Designing an antibody Fv against a GIY-YIG domain-containing protein

The target is a GIY-YIG domain-containing protein from the Patescibacteria group: MEGCVYILNTANGNKYIGSTINIERRYNEHAAGKVFSTKNKLPVTLIAFRKFSDVREAAMWEKKYKRSHGQLERDLKKGILVLTPQSKLRPDALPAGQSPLGGARP

The starting Fv, numbered sequentially along each chain, is: VH: QVQLQQPGAELVKPGASVKLSCKASGYIFTDSKIHWVKQRPGRGLEWIGRINVLFETIKYNEKFKSKATLTVDKPSSTAYMQLSSLTSEDSAVYYCARSKMKPNSGIEYWGQGTTLTVSS VL: QAVVTQESALTTSPGETVTLTCRSSTGAVTTDNSANWVQEKPDHLFTGLIGGTSNRFPGVPARFSGSLIGDKAALTITGAQTEDEAIYFCALEYDYVWVFGGGTKLTVL

Modelled complex:
């Protein structure tokens, strides 16, 4: 089962890191205020995402990126994540805050 | 200025396939979902499906799932719909249309359509 | 599959207010259906008017408004003009699948 790790910029300038089996549905849920961890931080902007052939690997990389902003910054610079056109932040700019675990959602 | 350019006409034989194009300009191509719509006289509009350009994820109308294949070519800012195993029922005008990535943005910009004629 | 139903034809006069409706076979139309309104003028000229039930697209005249009225989505033209003579389609979204109505031919006399 495929999965994604994704990076959002929230209204207060912080980044949110999550993982999902359906990036389009999950992004729409965040943008519509239907996700508890981000509903009070609207609007959200999708900054980047990374696809995986196995959702368990996506969940593992979500944890790695939450644990290491340096790893995330390096992978952004290397083009390992797909950057969106709406991204206003450089790949090396990360918020200090923690995001709640972005659960996989069928 | 947003534009979706489609060829005006295609003439093909039954049993063949055709690949209809939709070239976008005037906006960031990955900030879009590209919809495909079929129009026949007296049959109104039928939504075929759409492709989210950024994620390359596709949703089909179940009626068209075995008929249509949606793809994009990001470098050329072009969306494609391939129609297979053509019959006279596939003769119609086919539109591409754009909505923004943002949810609930609606289907805002339309191409002028390609008239497909399937004739022996 | 859901069926989306519109009036087949309506007639109004310049300056009048006219309301076109959009009904779902599955029940009441809500904001989750993201009602979309599109105008077709001669030579296959399609112009988006309203998305997300009530959001007017840039450049669309203010006389066009979208809403929910009772169990239906509605397009209201406040002060119709002769150039508003067209076919108007609504579309409703059901879990990322769009369904178009049959279209309403609006005549402005």
């Amino acid at each position: 089962m495929e999965g994604c790790v994704y990076i959002l910029n929230t209204a207060n300038g912080n980044k949110y890191i999550g993982s999902t089996i359906n990036i389009e549905r999950r992004y729409n849920e965040h943008a519509a205020g239907k996700v508890f961890s981000t509903k009070n931080k609207l609007p959200v902007t999708l900054i980047a995402f990374r696809k995986f052939s196995d959702v368990r690997e996506a969940a593992m990389w979500e944890k790695k990126y939450k644990r290491s902003h340096g790893q995330l910054e390096r992978d952004l610079k290397k083009g390992i994540l797909v950057l969106t056109p709406q991204s206003k932040l450089r790949p090396d700019a990360l918020p200090a805050g923690q995001s709640p675990l972005g659960g996989a959602r069928p | 200025q947003v534009q979706l350019q489609q060829p005006g006409a295609e003439l093909v034989k039954p049993g063949a396939s055709v690949k209809l194009s939709c070239k976008a300009s005037g906006y960031i191509f990955t900030d879009s979902k590209i919809h495909w719509v079929k129009q026949r006289p007296g049959r109104g509009l039928e939504w075929i499906g759409r492709i989210n350009v950024l994620f390359e994820t596709i949703k089909y109308n179940e009626k068209f799932k075995s008929k249509a294949t949606l793809t994009v070519d990001k470098p050329s800012s072009t969306a494609y719909m391939q129609l297979s195993s053509l019959t006279s029922e596939d003769s119609a005008v086919y539109y591409c249309a754009r909505s923004k990535m943002k949810p609930n943005s609606g289907i805002e910009y339309w191409g002028q359509g390609t008239t497909l004629t399937v004739s022996s | 599959q859901a069926v989306v139903t519109q009036e087949s034809a309506l007639t109004t006069s310049p300056g009048e207010t006219v309301t076109l409706t959009c009904r779902s076979s599955t029940g009441a139309v809500t904001t989750d259906n993201s009602a979309n309104w599109v105008q077709e003028k001669p030579d296959h000229l399609f112009t988006g008017l309203i998305g997300g039930t009530s959001n007017r697209f840039p450049g669309v005249p203010a006389r066009f408004s979208g809403s929910l009225i009772g169990d239906k989505a509605a397009l209201t033209i406040t002060g119709a003009q002769t150039e508003d003579e067209a076919i108007y389609f609504c579309a409703l979204e059901y879990d990322y699948v769009w369904v178009f109505g049959g279209g309403t031919k609006l005549t402005v006399l």

All structures and binding outcomes here are computed predictions, not laboratory measurements.

1. What does the replacement VH F55H, in CDR-H2, do to the starting template? Prediction: The variant is far less likely to bind, by the model, and is dropped. VH Phe55 nestles against target Ile23, Glu24, Leu46 and Phe49 and makes a backbone hydrogen bond with Lys51. With histidine, no reliable complex emerges, suggesting that a smaller, polar ring suits this largely hydrophobic patch poorly.

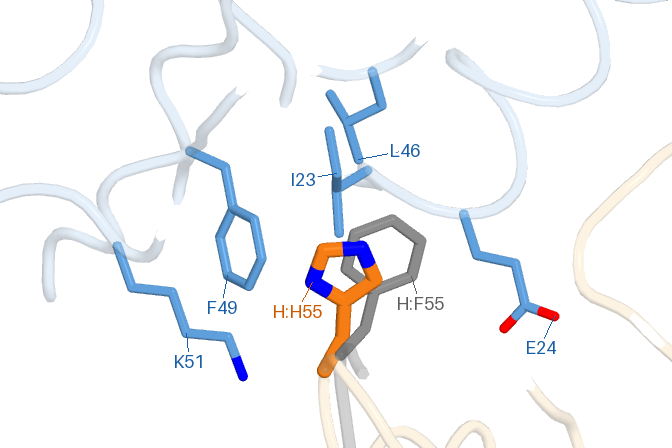
VH F55H laid onto the template's pose, with the old side chain gray, the new one orange, and target Ile23, Glu24, Leu46, Phe49 and Lys51 blue. In every panel, a dashed line is a polar contact in that particular model; the text goes by what most predictions agree on, which may be fewer bonds.

2. How do VH T30A and VH D31K fare together in CDR-H1? Prediction: This variant outperforms the template in silico and takes its place. The old residues only graze target Pro85 and Gln86, whereas both new ones rest against Pro85. Elsewhere, VH Phe55 gains target Tyr27, though losses include the contact of VH Pro103 with target Ala31. Closer loop packing may explain the gain, but this comparison cannot divide the credit.

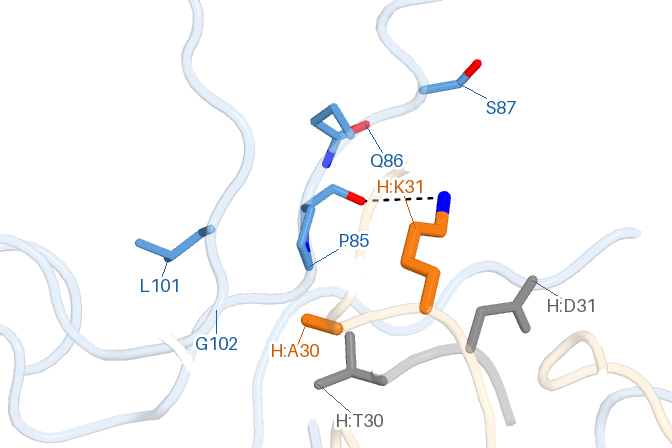
VH T30A and VH D31K near target Pro85, Gln86 and Ser87.

3. What follows from VH K102G in CDR-H3? Prediction: The result is a better predicted binder and becomes the template. The lysine has no consistent partner, and glycine merely brushes target Tyr27 and Asn28. Next door, however, VH Pro103 gains target Ala31 and Ala32, while VH Lys31 loosens from target Pro85. Removing the side chain probably lets CDR-H3 settle against the helix.

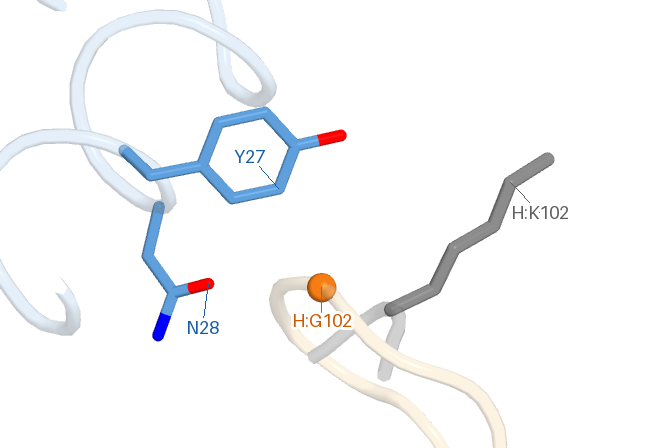
VH K102G beside target Tyr27 and Asn28.

4. What about VH K33Y in CDR-H1 with VL D95E in CDR-L3? Prediction: The pair scores far below the template, which stays. Tyrosine hydrogen-bonds to target Glu24, which the lysine hardly reaches. Yet the longer glutamate loses the aspartate's salt bridge to target Arg25, and VH Pro103 loses its helix contacts. These losses seem to outweigh the new bond, though either replacement could be responsible.

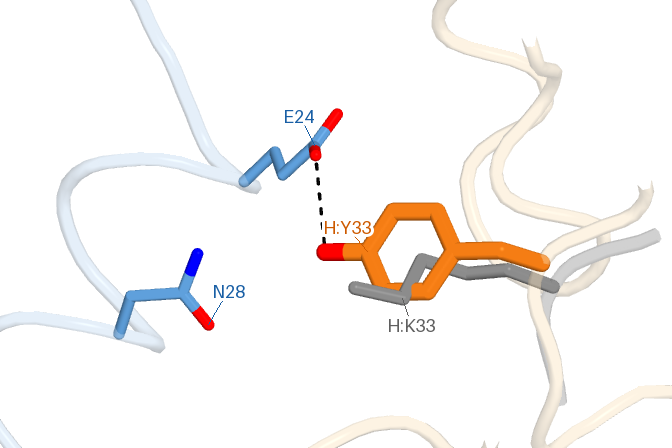
VH K33Y with target Glu24 and Asn28.

5. How does CDR-H1 respond to VH I28N? Prediction: The variant is expected to be a weaker binder and is set aside. Isoleucine lies against target Pro85 and Gln86; asparagine instead hydrogen-bonds to the Pro85 backbone and touches Ser87. Nonpolar packing appears more valuable here than a bond for which water can compete.

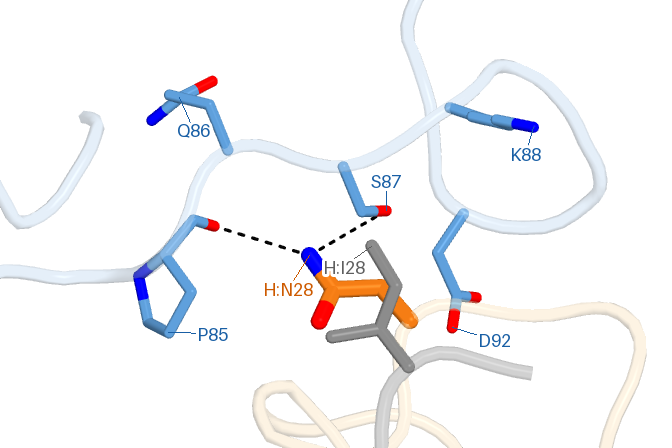
VH I28N near target Pro85, Gln86 and Ser87.

6. What happens with VH L54D in CDR-H2? Prediction: It underperforms by a wide margin in silico, so the template stands. Leucine contacts target Phe49 and Thr84, while the aspartate variant has no dependable placement. Burying a charge beside an aromatic ring is likely costly.

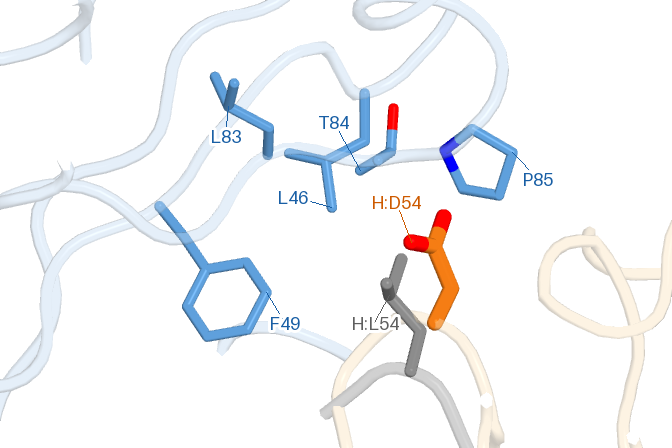
VH L54D among target Leu46, Phe49, Leu83 and Thr84.

7. Where do VH T57L in CDR-H2 and VL Y96W in CDR-L3 lead? Prediction: They give a poorer predicted binder, and neither is kept. Leucine cannot make threonine's hydrogen bond to target Glu24. Tryptophan leans on target Glu24 and Arg25 but lacks tyrosine's bond to Asn28. Either missing hydroxyl could account for the decline.

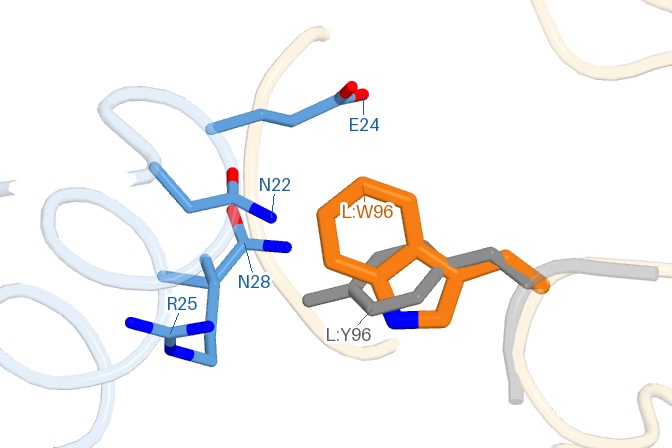
VL Y96W beside target Glu24, Arg25 and Asn28.

8. What comes of pairing VH N52S in CDR-H2 with VH P103N in CDR-H3? Prediction: Binding is much less likely, by the model, and the template remains. Serine gives up asparagine's hydrogen bond to target Glu24. VH Asn103 bonds to target Asn28 but does not cover Ala31 and Ala32 as proline does. The Fv also shifts on the target, making the cause hard to assign.

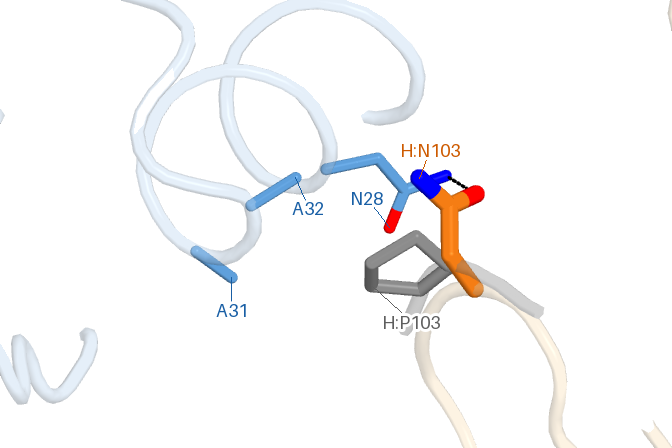
VH P103N with target Asn28, Ala31 and Ala32.

9. How do the adjacent replacements VH L54Q and VH F55K perform? Prediction: This variant scores far below the template and is discarded. Leucine and phenylalanine jointly cover the patch around target Phe49; with glutamine and lysine, the model finds no convincing arrangement. As in variants 1 and 6, losing hydrophobic surface is the likely problem.

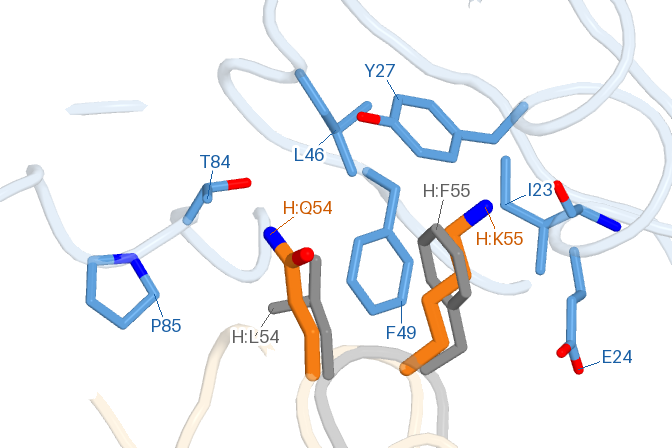
VH L54Q and VH F55K laid onto the template's pose, near target Ile23, Tyr27, Leu46, Phe49 and Thr84.

10. What is the effect of VH L54R with VL D95S? Prediction: A much weaker binder is expected, so neither carries forward. The pair removes both the leucine against target Phe49 and Thr84 and the charge that pairs with target Arg25. Either loss could matter, and the modelled complex is too uncertain to show new contacts.

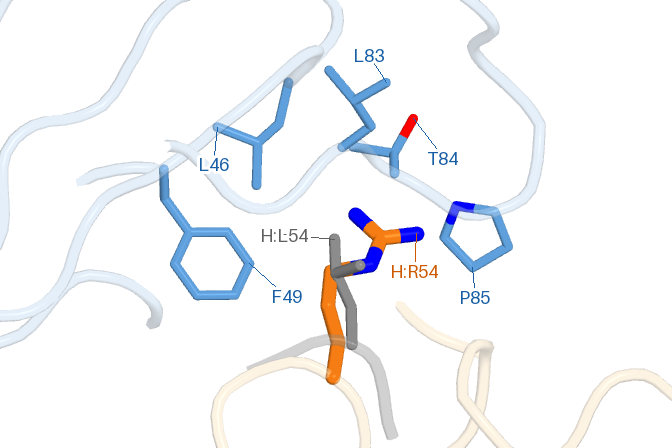
VH L54R among target Leu46, Phe49, Leu83 and Thr84.

11. What does VH G102L do in CDR-H3? Prediction: It underperforms in silico, and glycine stays. Like glycine, leucine only skims the helix, but VH Pro103 now loses target Ala31 and Ala32. Lysine and leucine both trail glycine, which suggests that this position needs small size or backbone freedom.

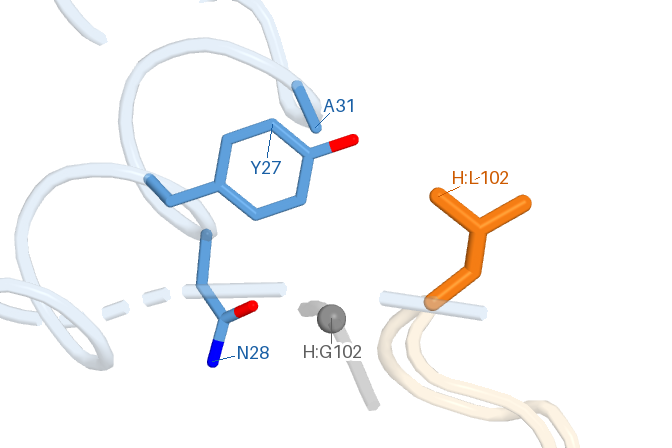
VH G102L beside target Tyr27, Asn28 and Ala31.

12. How does VL Y96Q compare with the template? Prediction: The variant is less likely to bind, by the model, and is not retained. Tyrosine lies along target Arg25 and hydrogen-bonds to Asn28, whereas glutamine just grazes Glu24. Polarity alone apparently cannot substitute for the ring's reach and surface.

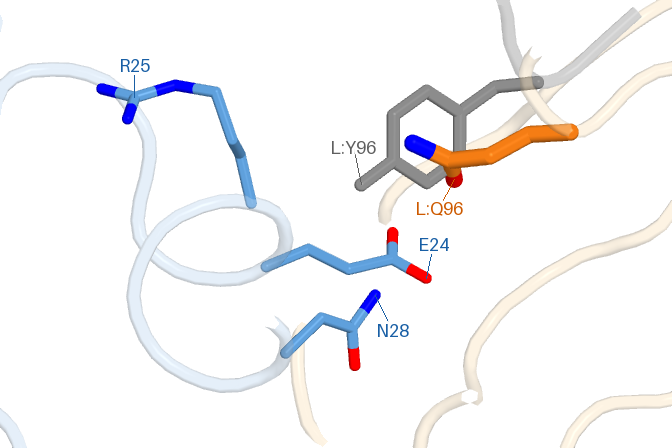
VL Y96Q with target Glu24, Arg25 and Asn28.

13. What if VH K31D restores the starting residue? Prediction: The reversal scores below the template, so lysine stays. Both residues touch the target loop near Pro85 only lightly, so direct contacts explain little, although VH Phe55 loses target Tyr27. This isolates a benefit of VH Lys31 in the present template, leaving the contribution of VH Ala30 unknown.

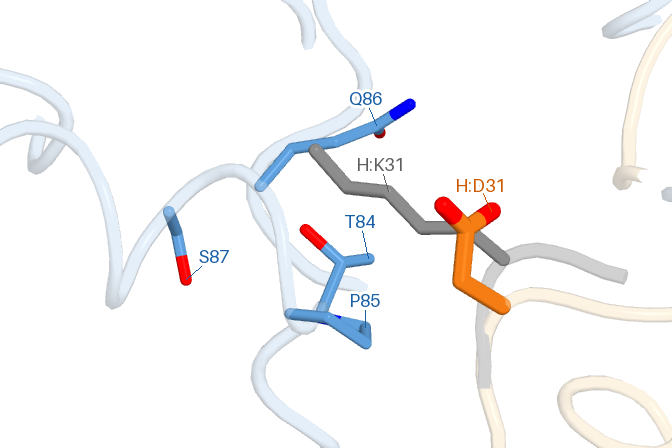
VH K31D near target Thr84, Pro85, Gln86 and Ser87.

14. What results from combining VH N52W and VL Y96R? Prediction: The variant scores about level with the template, which is kept. Tryptophan trades the hydrogen bond to target Glu24 for packing across Glu24, Tyr27 and Asn28. Arginine gives up tyrosine's contacts with target Arg25 and Asn28 but forms a salt bridge with Glu24. Gains and losses may roughly cancel.

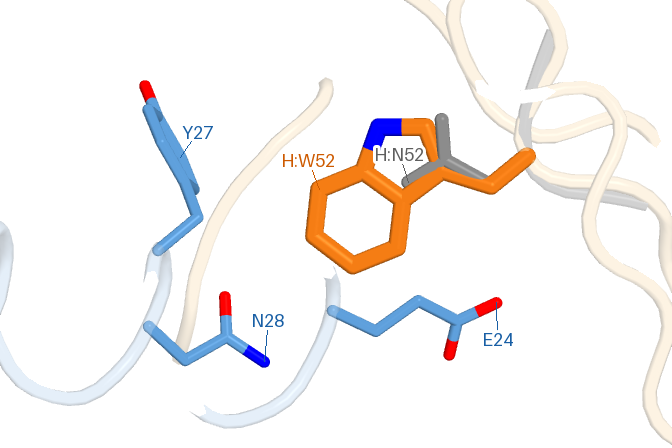
VH N52W beside target Glu24, Tyr27 and Asn28.

15. How does VH N52K fare on its own? Prediction: It is a far poorer predicted binder and is dropped. Asparagine hydrogen-bonds to target Glu24, and lysine might seem a natural partner for that acid, yet no trustworthy complex forms. Perhaps another positive charge fits badly where VH Arg50 already pairs with target Glu24.

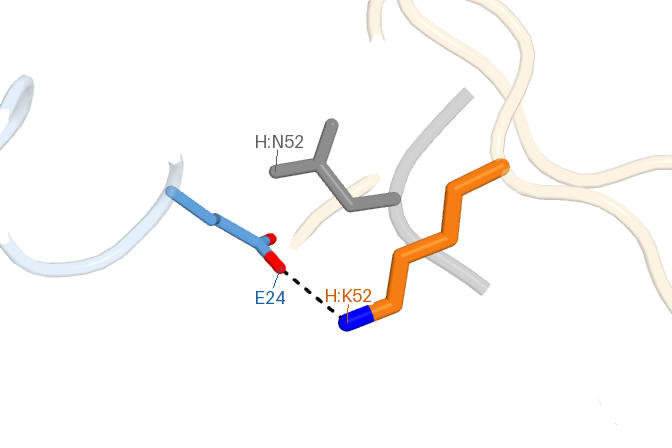
VH N52K with target Glu24.

16. What does VH N52H do at the same position? Prediction: This variant outperforms the template in silico and replaces it. Histidine rests against target Glu24 without asparagine's hydrogen bond, and VL Tyr96 gains contact with that glutamate too. A compact, mostly neutral ring may fill the space better, though the contacts only partly explain the gain.

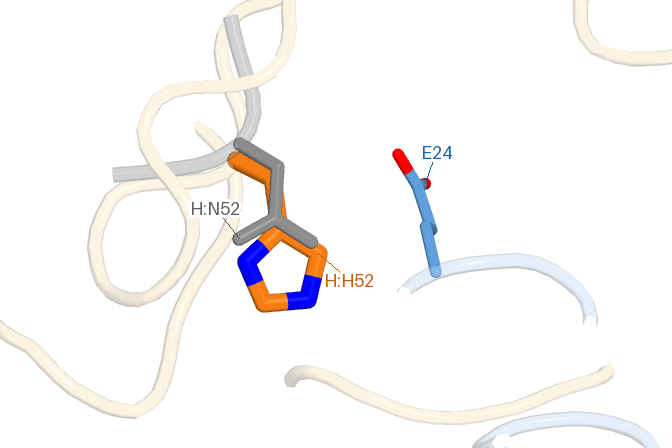
VH N52H with target Glu24.

The best design overall is variant 16, which carries VH T30A, D31K, N52H and K102G with VL unchanged. It is a far better predicted binder than the start, and its interface is modelled with confidence.

Its sequence is: VH: QVQLQQPGAELVKPGASVKLSCKASGYIFAKSKIHWVKQRPGRGLEWIGRIHVLFETIKYNEKFKSKATLTVDKPSSTAYMQLSSLTSEDSAVYYCARSKMGPNSGIEYWGQGTTLTVSS VL: QAVVTQESALTTSPGETVTLTCRSSTGAVTTDNSANWVQEKPDHLFTGLIGGTSNRFPGVPARFSGSLIGDKAALTITGAQTEDEAIYFCALEYDYVWVFGGGTKLTVL

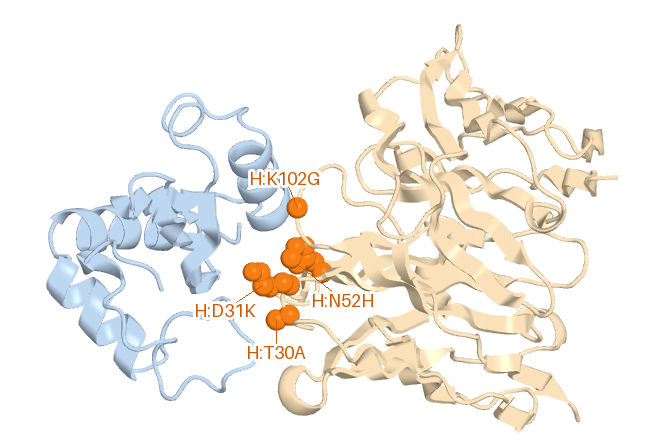
The final complex, with the target pale blue, the binder pale orange and the side chains that differ from the start as orange spheres.

What does this target want from a binder? The predictions favor hydrophobic side chains, VH Leu54 and Phe55, on the patch around target Phe49. Around target Glu24 they favor a salt bridge from VH Arg50, a hydrogen bond from VH Thr57 and the compact ring of VH His52. VL Asp95 supplies a short acid for target Arg25, and VL Tyr96 a hydroxyl for target Asn28.

Along the helix, VH Met101 covers target Tyr27, and tiny VH Gly102 appears to let VH Pro103 reach target Ala31 and Ala32. At the target loop around Pro85, the model prefers nonpolar VH Ile28, and lysine over aspartate at VH position 31. The predictions argue against polar or charged residues at VH 54 and 55, lysine at VH 52 and bulk at VH 102, and against giving up established packing merely to add a hydrogen bond.